# Mutating a minibinder against 3-isopropylmalate dehydratase

The starting design is a 66-residue minibinder that sets a helix and a strand against bacterial 3-isopropylmalate dehydratase, an enzyme of leucine biosynthesis. All structures and outcomes here are a model's predictions, not laboratory measurements.

Target: MTKPSSTGKTLKTDDGATFDTVVALRAEEIAPQVTWGTNPGQVISVTDIIPDPASFSDPVERASAEKALAYMGLQPGVPLTDVAIDKVFIGSCTNSRIEDLRAAAEVAKGRKVAPGVQALVVPGSGPVKAQAEAEGLDKIFIEAGFEWRLPGCSMCLAMNNDRLNPGERCASTSNRNFEGRQGRGGRTHLVSPAMAAAAAVTGHFADIRSIK

Starting design: QRYHGLDVQDLTLYLDRKYGEDGLEIVRERRRRNRTEVVARNRRDRRVDVVFIFEGRIIEVRIRYN

The two are predicted to dock like this:
Amino acid sequence: MTKPSSTGKTLKTDDGATFDTVVALRAEEIAPQVTWGTNPGQVISVTDIIPDPASFSDPVERASAEKALAYMGLQPGVPLTDVAIDKVFIGSCTNSRIEDLRAAAEVAKGRKVAPGVQALVVPGSGPVKAQAEAEGLDKIFIEAGFEWRLPGCSMCLAMNNDRLNPGERCASTSNRNFEGRQGRGGRTHLVSPAMAAAAAVTGHFADIRSIK
Amino acid sequence: QRYHGLDVQDLTLYLDRKYGEDGLEIVRERRRRNRTEVVARNRRDRRVDVVFIFEGRIIEVRIRYN
């Protein structure tokens, strides 16, 4: 096994090869992403339609897709932007840092949470909350109709009253959405902070690149 | 301007799609004003790390075998 000399010569002692492969991508090559299922990789671009399980040639993948669509209450062929949501969660330790709150606030500013949507913002830590308040981000969220909360993982693990009821659909900045993670029967879609804010103000998934 | 670069969550989700069911697990993330570095470990082959370096609209992706 051979390891790259630029990263440390002693890293090659296990007889396996370690290679640095460098690829450059442009941000515009990657549309905003939304999960449609509960397993890693069950993700599509916001501009896509809900996949048809019949389109998967691998039987294991096809069965997984069928189970995911059933749990998530989704119909194949429906544009993702036609899917309405009930709740929005902007939080988690890794996706509610100051940069994340700035991105979400930019979407929320001058807009209102859609009727029937409950939208929460949970800063990642006490210091992040203080900095956001110093920048006026709390006022932006509150004026838009988001609930500005104390730091903590309110919907990450369904640890308090913020969990989803069965059948409720959430656009969430959480890192994982396996079945029941945010409440029994809860339907969590993982999105970026800006995409979560867009869903809150439109009431459905929306492409942040064309909102307004 | 509203969307200068790709959000790390979008990239993580995009690459989870590319690698299938087990996807990538974020093991370290460092954010600065104009640069973000993310280390993600391949769940199916935990000897493989993917390092993402975001600077503006350019994403440099490095694949490292441990």

Binder strand 4 pairs with the target through backbone hydrogen bonds from Ile59, Val61 and Ile63 to target Leu25, Val23 and Thr21. On binder helix 1, Gln9 hydrogen-bonds to target Asn95, and Leu13 rests against target Gln33, Val43 and Leu190. This design is the first baseline, and all mutations are in the binder.

## Variant 1

This variant combines p.Arg2Val, p.Gly5Tyr and p.Val61Ser. Loop residues Arg2 and Gly5 have no stable contacts, while Val61 pairs with target Val23 and touches target Leu25.

Note on these mutations: predicted binding stays about level, and the baseline stands. The binder shifts, Ser61 loses its contacts, and Val2 meets target Arg209. Gains may offset losses.

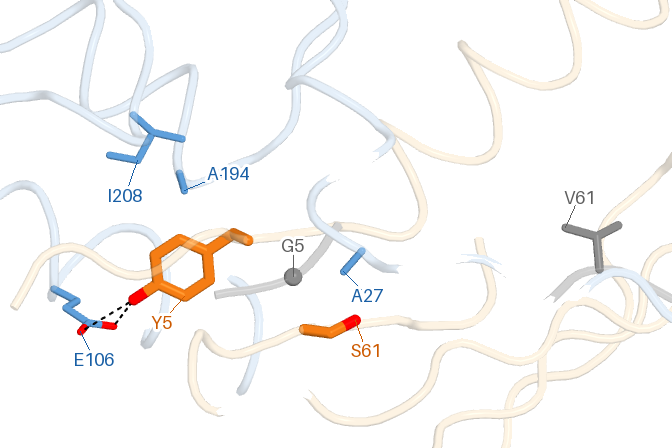
p.Val61Ser and p.Gly5Tyr, old binder overlaid on the new pose, with old side chains gray, new ones orange and target Ala27, Glu106, Ala194 and Ile208 blue. Only one of the repeated predictions is pictured each time, with dashes for its possible hydrogen bonds; only those that persist from model to model count as bonds in the text.

## Variant 2

Next come p.Tyr3Asp, p.Leu13Asp and p.Glu60Val. Loop residue Tyr3 grazes target Arg209, Leu13 covers target Val43 and Leu190, and Glu60 on strand 4 touches target Val22.

The set makes predicted binding much weaker. No reliable pose emerges; a charge at position 13, facing nonpolar side chains, is one plausible cause.

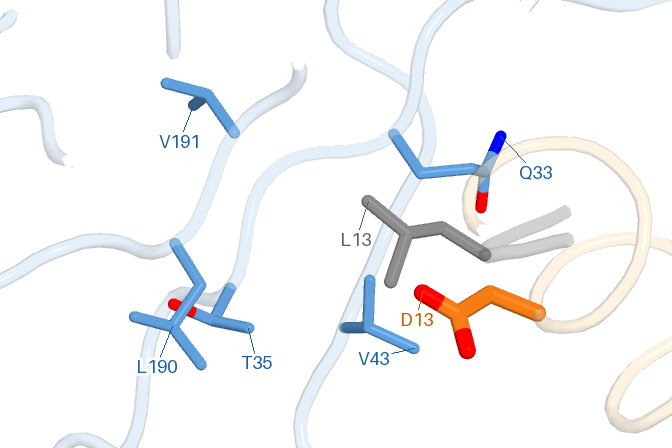
p.Leu13Asp with target Gln33, Val43 and Leu190.

## Variant 3

The mutations are p.Tyr3Trp, p.Tyr14Asn and p.Ile59Trp. Tyr3 brushes target Arg209, helical Tyr14 contacts target Ile30 and Gln33, and Ile59 lies against target Leu25 and Ala27.

If these are made, binding is likely to be far poorer. The model cannot place the binder confidently. Trp59 may crowd the paired strands, and Asn14 offers less packing surface.

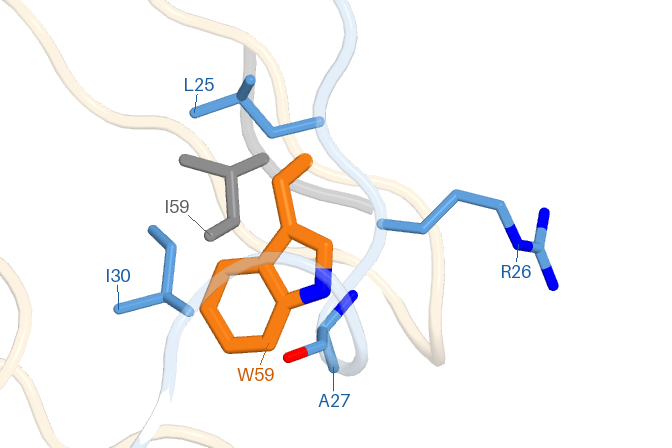
p.Ile59Trp with target Leu25, Arg26, Ala27 and Ile30.

## Variant 4

This variant carries p.Leu6Ile, p.Asp10Tyr and p.Leu13Val. Loop residue Leu6 touches target Ala27 and Ile30, helical Asp10 hydrogen-bonds to the backbone of target Gln33, and Leu13 meets target Leu190.

After these mutations, expected affinity is much lower. The pose is uncertain, perhaps because Tyr10 cannot reproduce that bond and Val13 has less reach.

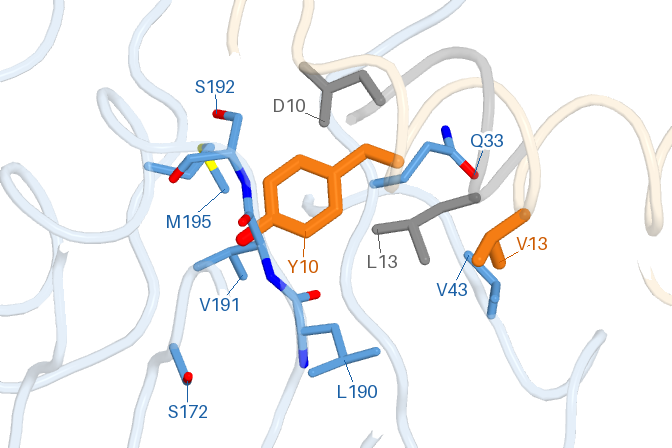
p.Asp10Tyr and p.Leu13Val, overlaid on the earlier pose, with target Gln33, Val43 and Leu190.

## Variant 5

The loops receive p.Tyr3His, p.Asp7Glu and p.Arg17Ala. Tyr3 skims target Arg209, Asp7 touches target Ser192 near the like-charged target Asp100, and Arg17 contacts target Val43.

The changes are predicted to leave the binder about as potent as the baseline, which stays. Glu7 adds hydrogen bonds to target Ser192 and Ala194 but remains near target Asp100, and Ala17 still reaches target Val43. The contacts do not explain why no gain follows.

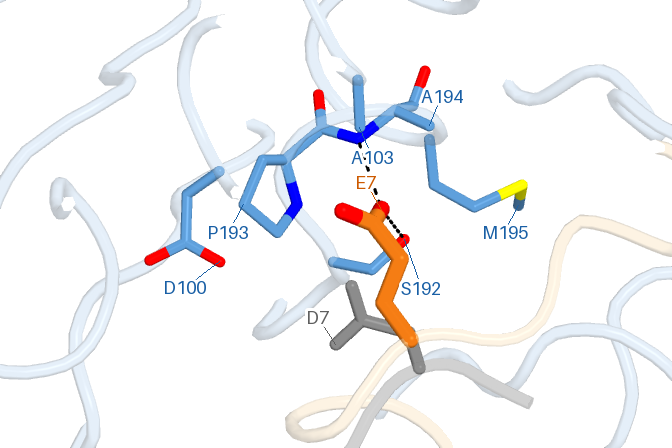
p.Asp7Glu with target Asp100, Ser192, Pro193 and Ala194.

## Variant 6

Here p.Asp10Glu and p.Leu11Lys in helix 1 join p.Asn66Tyr. Asp10 contacts target Pro32 and Gln33, Leu11 grazes target Ile30, and terminal Asn66 has no regular partner.

Modelled effect on target binding: probable impairment. No dependable pose results. The backbone hydrogen bond from position 10 may need aspartate's shorter reach, though Lys11 could also contribute.

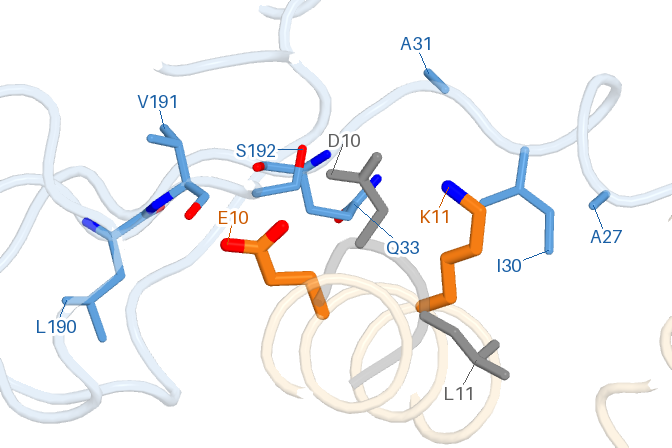
p.Asp10Glu and p.Leu11Lys with target Ile30, Gln33 and Ser192.

## Variant 7

Now p.Asp7Glu accompanies p.Lys18Arg and p.Arg44Glu. Asp7 sits by target Ser192 and Asp100, while loop residues Lys18 and Arg44 make no lasting contact.

Note on this trio: predicted binding goes up sharply, and it becomes the baseline. Glu7 hydrogen-bonds to target Ser192 and Ala194, Arg18 brushes target Met1 and Leu25, and Glu44 forms a salt bridge with target Arg176. Binder Gln9 gains a hydrogen bond to target Asp100. Since Glu7 brings no net gain in variant 5, the salt bridge is an attractive explanation, but it is not isolated.

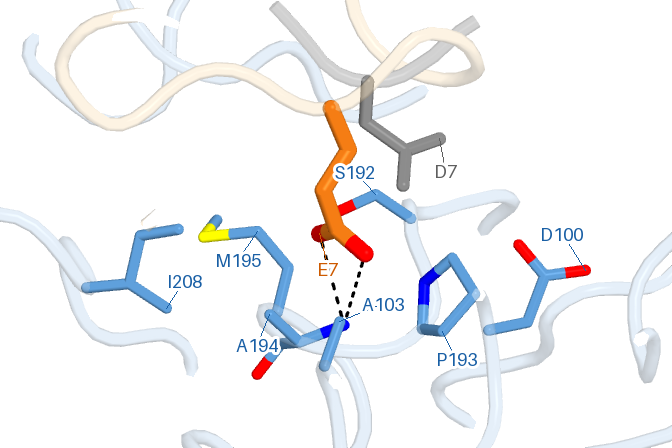
p.Asp7Glu with target Asp100, Ser192, Pro193 and Ala194.

## Variant 8

The mutations are p.His4Phe, p.Asn42Asp and p.Asn66Gln. Loop residue His4 rests on target Ala27, Asn42 on strand 2 just reaches target Arg176, and Asn66 is unengaged.

Together they make modelled binding weaker. Phe4 keeps its contact, but Asp42 has none, and binder Leu6 leaves target Ala27. The responsible mutation is unclear.

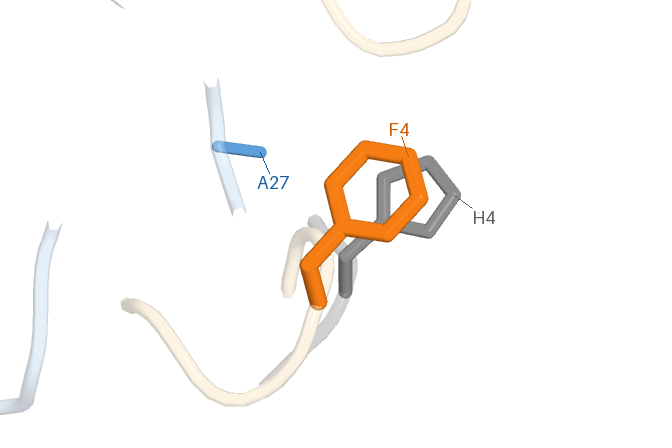
p.His4Phe with target Ala27.

## Variant 9

The loops take p.Arg17Pro, p.Arg43Ser and p.Arg57Pro. In this baseline, Arg17 forms a salt bridge with target Asp48, Arg43 grazes target Thr94, and Arg57 bonds to target Ala27 and Glu28.

If these are made, binding is expected to be much poorer. The binder finds no convincing placement. Lost salt bridges and proline's backbone restrictions are both possible causes.

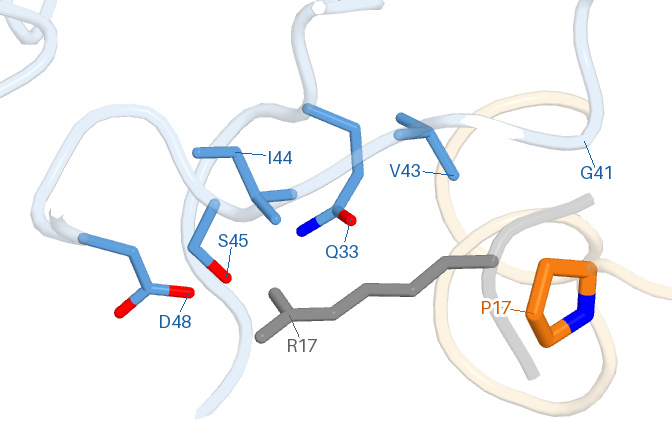
p.Arg17Pro with target Gln33, Val43, Ser45 and Asp48.

## Variant 10

This variant combines p.Glu7Asp, p.Arg17Ser and p.Glu44Arg. Glu7 bonds to target Ser192 and Ala194, Arg17 to target Asp48, and Glu44 to target Arg176.

After these changes, computed affinity is far lower. Both salt bridges vanish, and Asp7 sits near target Asp100 without glutamate's hydrogen bonds. The retained Arg18 apparently cannot sustain the earlier gain.

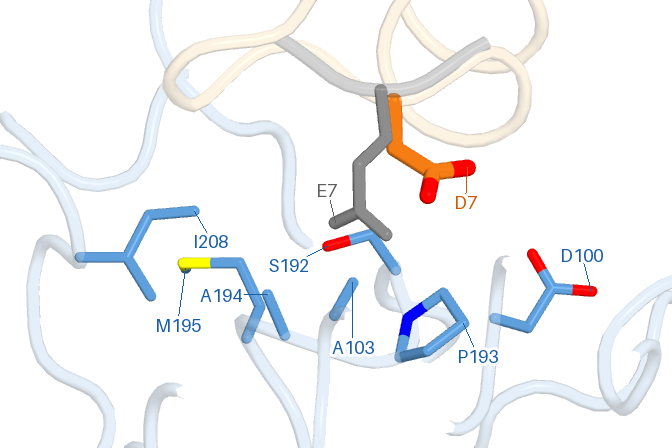
p.Glu7Asp with target Asp100, Ser192 and Ala194.

## Variant 11

Here p.His4Phe comes with p.Val8Pro and p.Thr12Ala. His4 touches target Ala27, while Val8 and Thr12 in helix 1 lack stable target contacts.

The set may render the binder more potent, by the model's prediction, and it becomes the baseline. Phe4 stays on target Ala27; Pro8 and Ala12 remain unengaged. Binder Gln1 reaches target Glu106 and Ile208, although binder Glu7 loses its hydrogen bonds. Phe4 also occurs in the weaker variant 8, so an indirect effect is plausible: proline often suits a helix's start, and alanine its middle.

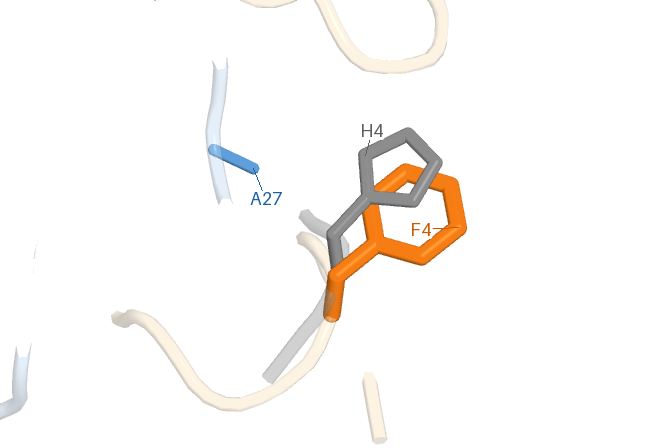
p.His4Phe beside target Ala27.

## Variant 12

Next are p.Glu29Lys, p.Arg57Glu and p.Glu60Ile. Glu29 on strand 1 forms a salt bridge with target Arg97, Arg57 forms another with target Glu28, and Glu60 touches target Val22.

Predicted effect on target binding: probable severe impairment. The pose moves, with Lys29 bridging to target Asp100 and Glu57 to target Arg26. Each now shares its former partner's charge, which may outweigh the new pairings.

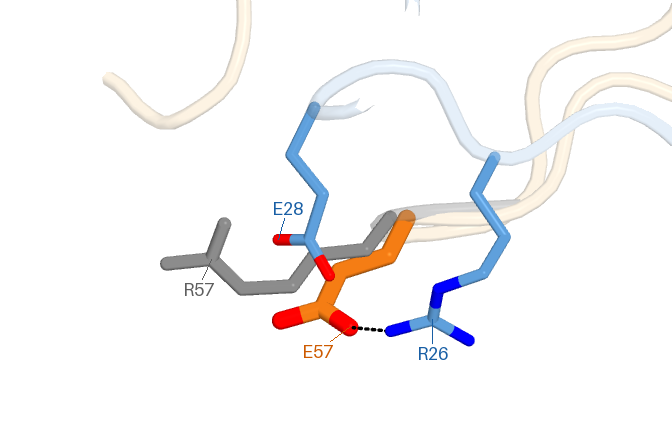
p.Arg57Glu with target Arg26 and Glu28.

## Variant 13

The mutations are p.Tyr14Ile, p.Arg30Pro and p.Arg43Gln. Tyr14 leans on target Gln33, Arg30 has no consistent partner, and Arg43 touches target Asn175 near target Arg176.

They make predicted binding much weaker. Ile14 contacts target Ile30 and Gln33, but Gln43 disengages. Pro30, lacking a backbone NH, may also disrupt strand 1.

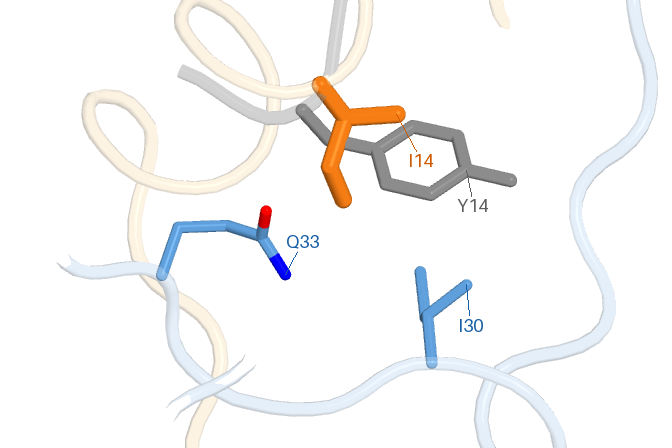
p.Tyr14Ile with target Ile30 and Gln33.

## Variant 14

This variant carries p.Glu7Asp, p.Arg17Ser and p.Glu29Met. Glu7 lies against target Ser192 and Ala194, Arg17 touches target Val43, and Glu29 pairs with target Arg97.

If these are made, modelled binding is far poorer. The binder shifts, with Ser17 still on target Val43. Asp7 approaches target Asp100 and Met29 loses the salt bridge, suggesting a worse charge match.

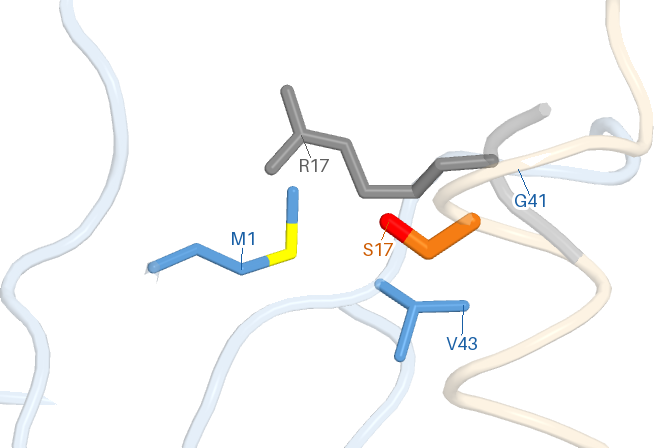
p.Arg17Ser with target Met1, Gly41 and Val43.

## Variant 15

Here p.Gln9Lys joins p.Arg43His and p.Ile63Gly. Gln9 hydrogen-bonds to target Asn95 and Asp100, Arg43 touches target Asn175, and Ile63 pairs with target Asp20 and Thr21.

After these mutations, predicted affinity is much lower. In a shifted pose, Lys9 bonds to target Ser174 and Asn175, while His43 and Gly63 lose contact. Flexible glycine may fray the strand pairing.

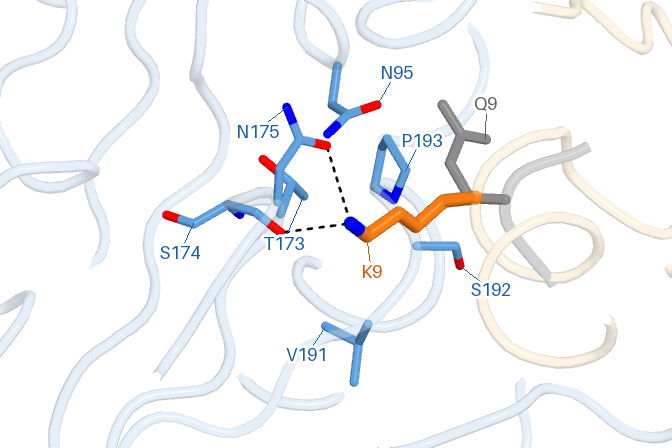
p.Gln9Lys with target Asn95, Ser174, Asn175 and Ser192.

## Variant 16

The mutations are p.Arg31Glu, p.Arg43Ala and p.Arg57Pro. Arg31 on strand 1 now has no stable partner, Arg43 meets target Asn175, and Arg57 bonds to target Ala27 and Glu28.

They are expected to render the binder far less potent than the baseline. Pro57 keeps the backbone bond to target Ala27 but loses the salt bridge, and neither Glu31 nor Ala43 engages. Lost side-chain contacts may explain the drop.

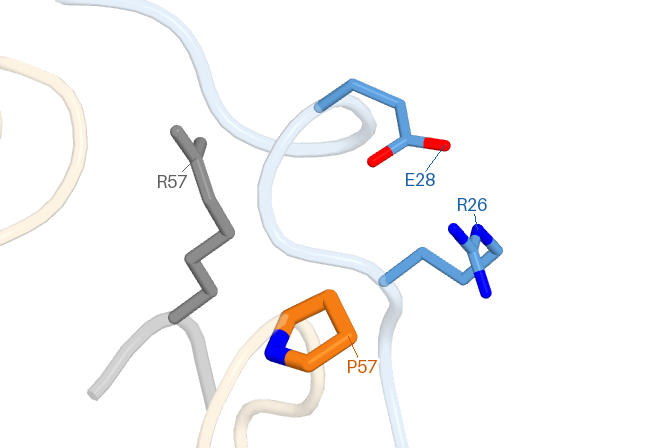
p.Arg57Pro with target Arg26 and Glu28.

## Final design and what the predictions favor

Variant 11 is the best overall, with a confidently modelled interface and much better predicted binding than the start. It carries p.His4Phe, p.Asp7Glu, p.Val8Pro, p.Thr12Ala, p.Lys18Arg and p.Arg44Glu.

Final design: QRYFGLEPQDLALYLDRRYGEDGLEIVRERRRRNRTEVVARNREDRRVDVVFIFEGRIIEVRIRYN

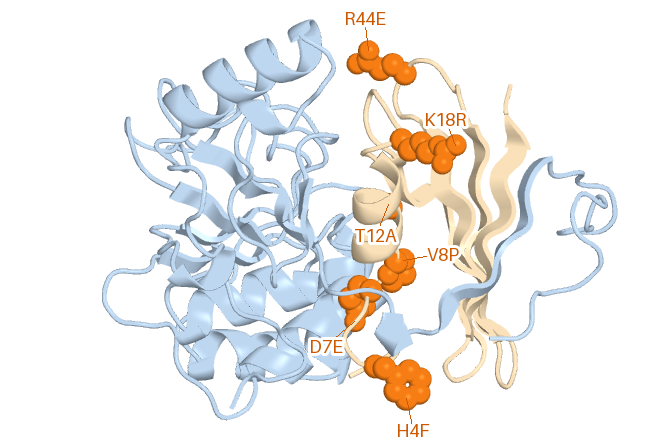
The final complex, target pale blue and binder pale orange, with side chains that differ from the start as orange spheres.

Because mutations come in groups, individual preferences are inferences. The predictions favor a strand with β-branched residues at binder positions 59, 61 and 63, paired along target Asp20 to Leu25. They also favor a helix offering a neutral amide at 9, a short acid at 10 and leucine at 13, with Pro8 and Ala12 as possible structural support. Nonpolar residues at binder positions 4 and 6 cover target Ala27.

Around this core, the favored binder places Glu7 by target Ser192, Glu29 by target Arg97, Glu44 by target Arg176, Arg43 by target Asn175 and Arg57 by target Glu28. The predictions disfavor combinations that break those salt bridges, put charge at 13, add bulk at 10 or 59, or introduce proline at 17, 30 or 57 or glycine at 63.